Q: What surface of the target does this minibinder cover?

A: An exposed strand edge and the helices flanking it, on nicotinate-nucleotide adenylyltransferase from Vibrio, or possibly one domain of that enzyme. Every structure and outcome here is computed, and no affinity is measured.

Q: Here is the target: MAKSVAILRGMFNPPTTGHLSIIRKLSGFDEIVLVPSLLTSKGEARLDYDLRCKLLEAFLYDINIPNVKMLAIEDEITSAICHVSTRKLMKYLMPRYEGYDITLALGPEQMKKFLVKSDNEKLLGKIDILVCSETSQVRSEYVREKVFRNVDITEDTTTSVINIINEKNLYDELVDCWTVG

And the starting binder: MLIITLKLKDTKESIEERIDKIKKILKEAREELKKNKEPEDIEYNIEAKNKEELKKLLKVLKEYFEEEEKQ

Structure prediction before any mutation:
Amino acid sequence: MAKSVAILRGMFNPPTTGHLSIIRKLSGFDEIVLVPSLLTSKGEARLDYDLRCKLLEAFLYDINIPNVKMLAIEDEITSAICHVSTRKLMKYLMPRYEGYDITLALGPEQMKKFLVKSDNEKLLGKIDILVCSETSQVRSEYVREKVFRNVDITEDTTTSVINIINEKNLYDELVDCWTVG
Amino acid sequence: MLIITLKLKDTKESIEERIDKIKKILKEAREELKKNKEPEDIEYNIEAKNKEELKKLLKVLKEYFEEEEKQ
């Protein structure tokens, strides 16, 4: 039987127990590959890419699941600081996983955008699609707000992630929430 | 958590039967959330024979999540 791999993209700003719950549901795959996004689909980067990769690395160390890894490759795919499309990412990844059964895991927001971009149709028939709707109460934006407000986050993410957040004084400005009524 | 995996695989079910199955799964998920208790996980695999079926099934899911956003 061919080996299986699940691909999960995200900003991981920061990684959360919500991400962990998704990862645990992917436990049946031989490999689970987390791909931190260089920019959002709108071309925005809230926190530096290298720092988000460090947060994700710390998160993976803490959860200690042997078949889960980070693949921080989007800055290798493009020489310009721009959004890497799903089609471009998969064009880069599929040859590396030749012979695997490849599954792209999509959240609700990613799912809604997937068919809007006609280039993504080129992936259909070549990979499996997993659509997950995590109703987790723990989202990265809520964690960032908690940090700004000096609220405990020990149940929202992992110890090494919290240590980095504290050491570097991350999320001390709540830019994303300053325009929210 | 709701998880629906669309797997590339042959099936004897018609595309209409699989669309109906997805709609029933999504209705089950909405009903589970209405219960004043922690929702149970809902996980299903749905077969897609080819690109055209996969696109149709994804469109059903897309429409569901768009309706959830409006509520």

How do they meet?

A: The binder's first strand pairs with the target's Ile129 to Ser133, while its second helix covers the target's Met111, Lys112, Leu115 and Leu124. Residues numbered above 100 are always the target's. Each variant is compared with the reference, the best design so far.

Q: Suppose someone swapped in L33F+L58E+L61D+K62Q. Would that be a predicted upgrade for binding?

A: No, a large downgrade, with no reliable pose. The binder's Leu58 lies against Met111, Phe114 and Leu115, and its Leu61 against Val131. Two acids on this greasy patch are the likeliest problem, since burying charge is costly.

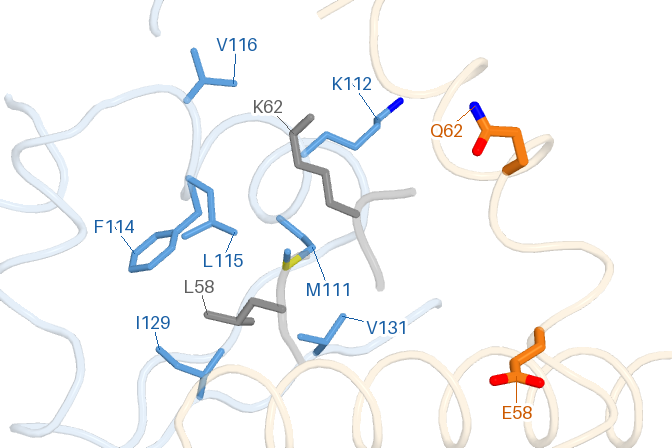
L58E and K62Q on the earlier pose near Met111, Lys112 and Leu115, with old side chains gray, new ones orange and target residues blue. Here and below, any dashes link polar atoms that lie close in one sampled model; a bond that most other predictions lack is treated as absent in the text.

Q: Pick the word for the predicted binding of L8N+D10E+P39D+L61I: stronger or weaker?

A: Stronger, and it becomes the reference. The binder's Leu8 rests on the Gly125 to Ile127 loop. Asn8 keeps the backbone bond to Asp128 and adds a hydrogen bond to Gly125's backbone, so an amide may suit this turn. Ile61 only grazes the target, and positions 10 and 39 make no lasting contact.

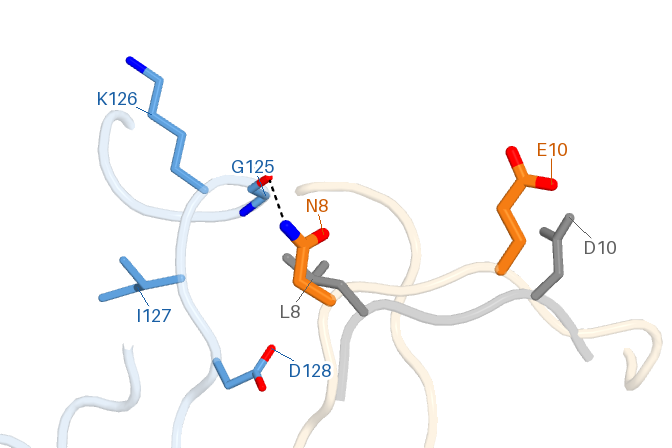
L8N and D10E, shown with the target's Gly125 to Asp128.

Q: Is L6E+L54I+F65M+E69A worth synthesizing if I want tighter binding?

A: No, it is predicted to bind far worse, with no dependable pose. Glu6 puts charge where the binder's leucine meets Ile129, Met65 replaces a ring covering Pro108, Met111 and Val131, and Ala69 cannot form a salt bridge with Lys112. Any could contribute.

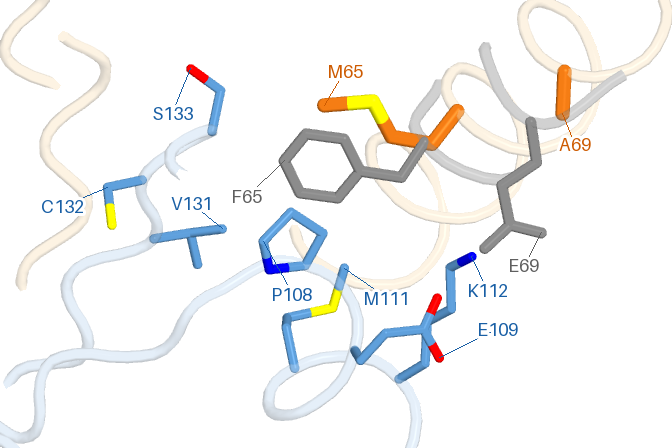
F65M and E69A on the earlier pose, near Pro108, Met111 and Lys112.

Q: Predicted gain, loss or no change from N8D+E31K+E43P+E69K?

A: A large loss, and the pose is uncertain. The binder's Asp8 lacks asparagine's side-chain hydrogen donor and would sit near Asp128. Lys69 would face Lys112, and proline may disrupt the binder's second strand.

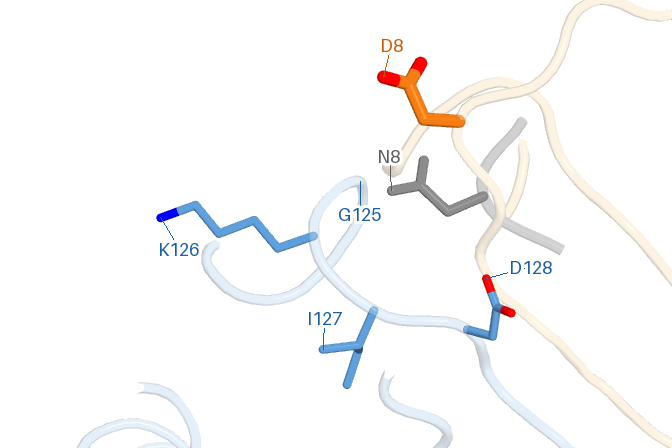
N8D on the earlier pose, beside Gly125 to Asp128.

Q: Would M1F+L54Y+I61V+E69A be an upgrade in the model?

A: No, a downgrade. The binder's Phe1 keeps methionine's contacts and adds Cys132, while Tyr54 reaches beyond Leu124 to Ile129 and bonds to Ile127's backbone. But Ala69 gives up the Lys112 salt bridge, and the binder's Lys62 and Phe65 leave Met111. Those losses may outweigh the additions.

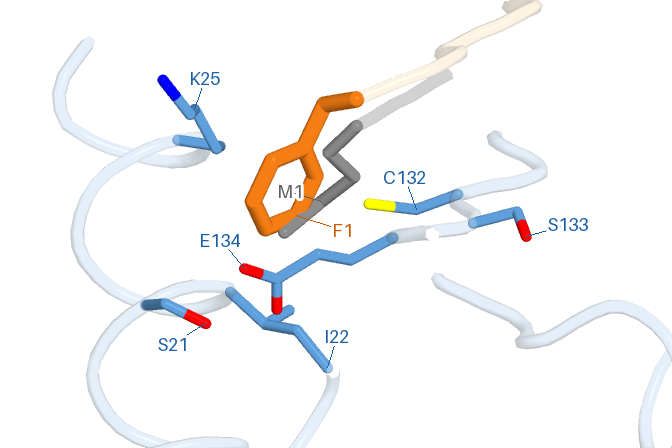
M1F beside the target's Ser21, Ile22, Lys25 and Cys132.

Q: Is I4Y+N8F+D41S+K51I predicted to bind more strongly or more weakly?

A: Far more weakly, with no convincing placement. The binder's Phe8 cannot make asparagine's side-chain hydrogen bonds, and Ser41 removes the charge paired with the target's Lys25. Tyr4 may also crowd the strand pairing at Val131.

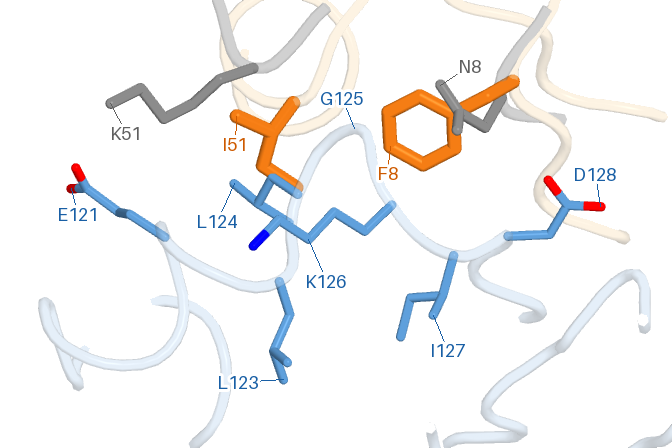
N8F and K51I on the earlier pose, near Glu121, Leu124 and Gly125.

Q: Is L6V+E66D worth making for tighter binding?

A: Yes, binding is predicted to improve, and this becomes the reference. The binder's Val6 gives up leucine's packing on Ile129 but keeps the backbone pairing, and valine generally favors strands. Asp66 forms a salt bridge with Lys112, which glutamate only brushes. The binder's Thr5 also gains Leu130, and its Asn8 bonds to Ile127's backbone. Either replacement could be responsible.

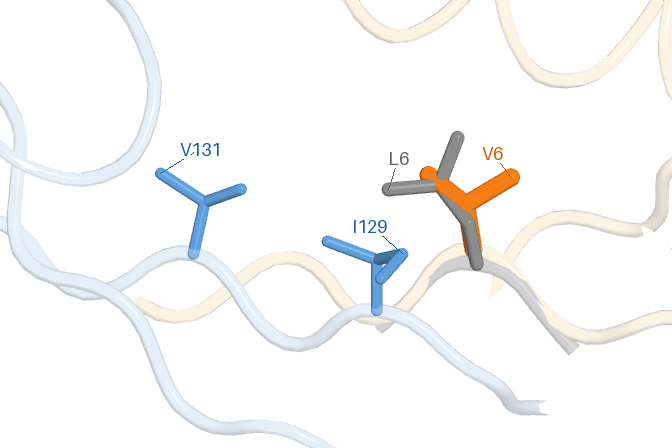
L6V beside the target's Ile129 and Val131.

Q: Gain, loss or no change from T5R+K7R?

A: A large predicted loss. The binder's Arg5 keeps Leu130 and reaches the target's Phe29, but Arg7 lacks lysine's salt bridge with Asp128. The binder's Leu2 loses one bond to Ser133 and its Ile3 leaves Cys132, suggesting a less well seated strand.

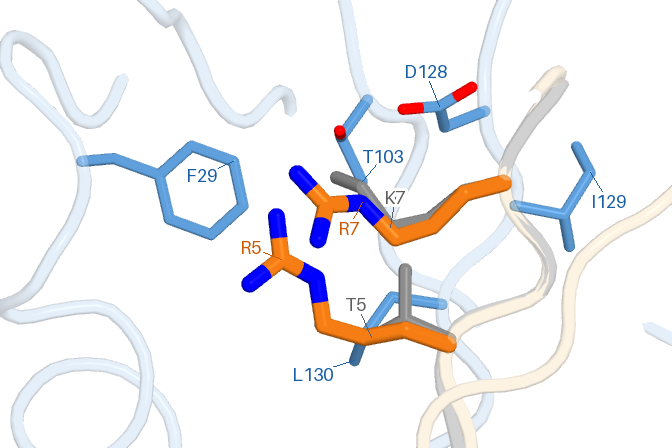
T5R and K7R near the target's Phe29, Asp128 and Leu130.

Q: Suppose I try I4E+T5V+N8H+F65Y. An upgrade?

A: No, a steep predicted downgrade, without a trustworthy pose. The binder's Glu4 brings charge to the stretch paired with Val131, His8 may not reproduce asparagine's loop bonds, and Tyr65 adds a hydroxyl at a mostly nonpolar site. Their effects cannot be separated.

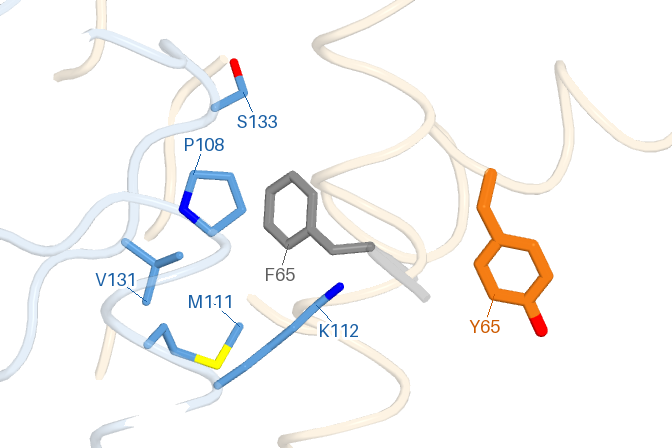
F65Y on the earlier pose, among Pro108, Met111 and Val131.

Q: Stronger or weaker for T5R+L54M?

A: Neither; predicted binding is about equal, so the reference stays. The binder's Met54 settles on Leu124 and Ile129, which leucine only skims. Arg5 trades Leu130 for the target's Phe29, and the binder's Lys7 loses its Asp128 salt bridge. The changes may cancel.

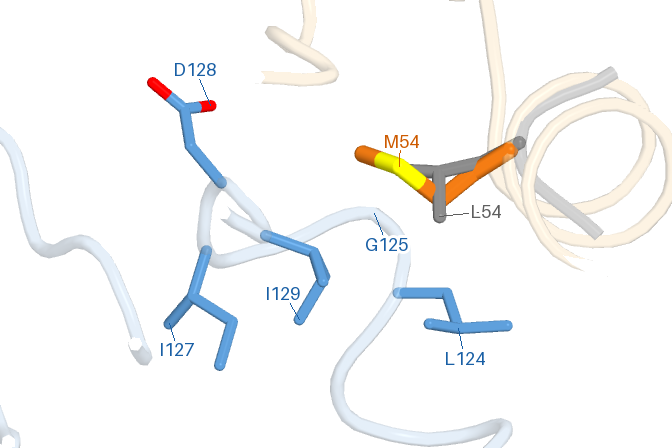
L54M beside the target's Leu124 and Ile129.

Q: Does M1V+K7F+F65H+E69W merit synthesis?

A: No, predicted binding is far worse, and the pose shifts. The binder's Val1 loses the target's Ser21 and Ile22, Phe7 cannot pair its side chain with Asp128's charge, and His65 makes none of phenylalanine's contacts. Trp69 finds Pro108 but forfeits the Lys112 salt bridge.

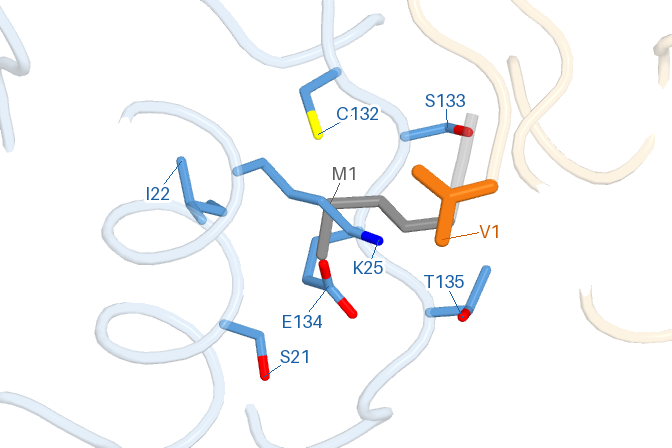
M1V near the target's Ser21, Ile22, Lys25 and Thr135.

Q: Gain, loss or no change from L2I+E69I?

A: No predicted change, and neither is kept. The binder's Ile2 retains the backbone bonds to Ser133 and adds some packing there. Ile69 loses the attraction to Lys112 but also the like charge near Glu109, possibly an even trade.

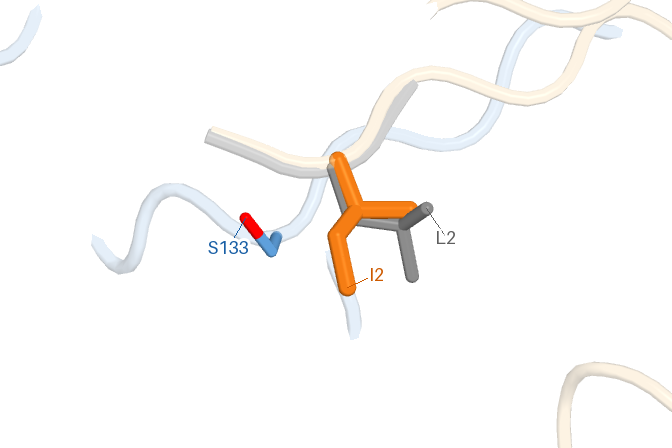
L2I beside the target's Ser133.

Q: Would I4K+N8V+K62W+F65H upgrade binding?

A: No, the prediction is a large downgrade with no credible pose. The binder's Val8 has no polar side chain for the loop, Lys4 brings charge near Val131, and His65 is more polar than the ring it replaces. Trp62 may also be too bulky where lysine lies across Met111, Lys112 and Leu115.

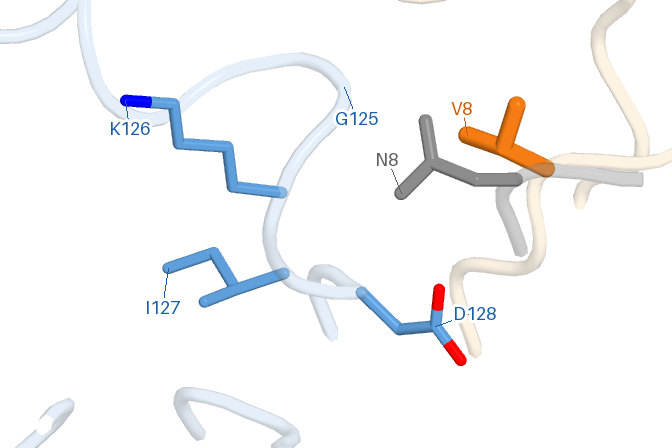
N8V on the earlier pose, beside Gly125 to Asp128.

Q: Stronger or weaker for T5R+N36G+L54M+E68I?

A: Stronger in the prediction, and it becomes the reference. Where threonine touches Leu130, the binder's Arg5 also meets the target's Phe29, hydrogen-bonds to Thr103 and takes over the Asp128 salt bridge from Lys7. Met54 again covers Leu124 and Ile129. Yet T5R+L54M alone is neutral, and positions 36 and 68 have no steady target contact, so the contacts do not explain why adding N36G+E68I helps.

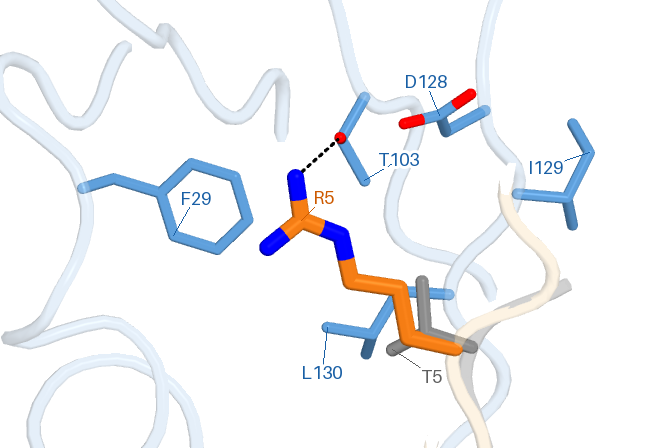
T5R among the target's Phe29, Thr103, Asp128 and Leu130.

Q: Is L2Y+K59F+I61G+F65L worth synthesizing?

A: No, it is expected to bind far worse. The binder's Tyr2 keeps its Ser133 bonds and Phe59 gains packing on Leu115. But Gly61 loses Val131 and may loosen the helix, while Leu65 touches only Lys112, leaving Pro108, Met111 and Val131. That stripped patch probably explains the drop.

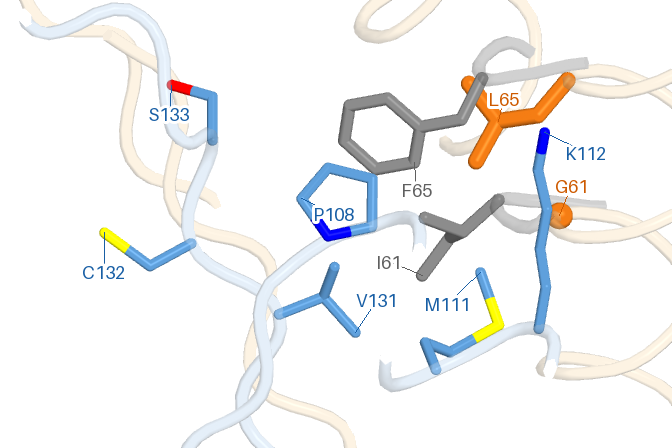
F65L and I61G near Pro108, Met111, Lys112 and Val131.

Q: Which design comes out best overall?

A: The one carrying T5R+L6V+L8N+D10E+N36G+P39D+L54M+L61I+E66D+E68I, predicted to bind far better than the start, with a confidently modelled interface: MLIIRVKNKETKESIEERIDKIKKILKEAREELKKGKEDEDIEYNIEAKNKEEMKKLLKVIKEYFDEIEKQ

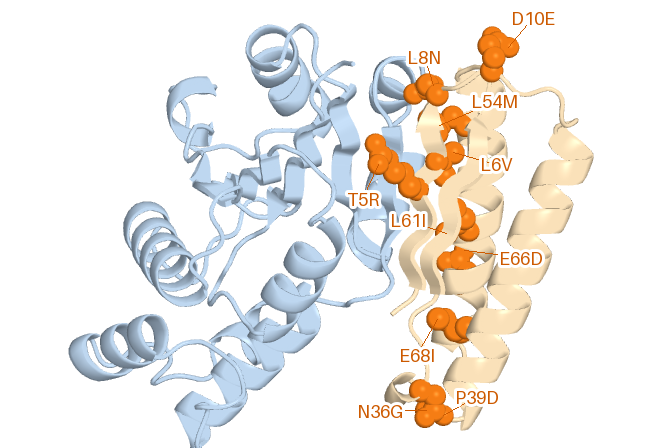
The final complex, with the target pale blue, the binder pale orange and side chains that differ from the start as orange spheres.

Q: What does this target want from a binder?

A: The predictions favor a strand whose positions 2, 4 and 6 pair with Ser133, Val131 and Ile129, with nonpolar side chains such as Ile4 and Val6. Asn8 bonds to the neighboring loop, and Arg5 can reach Thr103 and Asp128, though its benefit depends on context. Met1 covers the target's Ser21 and Ile22.

On the binder's helix, they favor hydrophobic Met54, Leu58, Ile61 and Phe65 over the patch running from Leu124 to Pro108. Around the edges, the binder's Asp41 and Glu43 meet the target's Lys25, its Asp66 meets Lys112, and its Lys55 meets Glu121. Position 69 looks more negotiable.

They disfavor charge at binder positions 4, 6, 58 and 61, glycine at 61, and replacing Asn8 or Phe65. These warnings all come from combined replacements, so each individual cost remains an inference.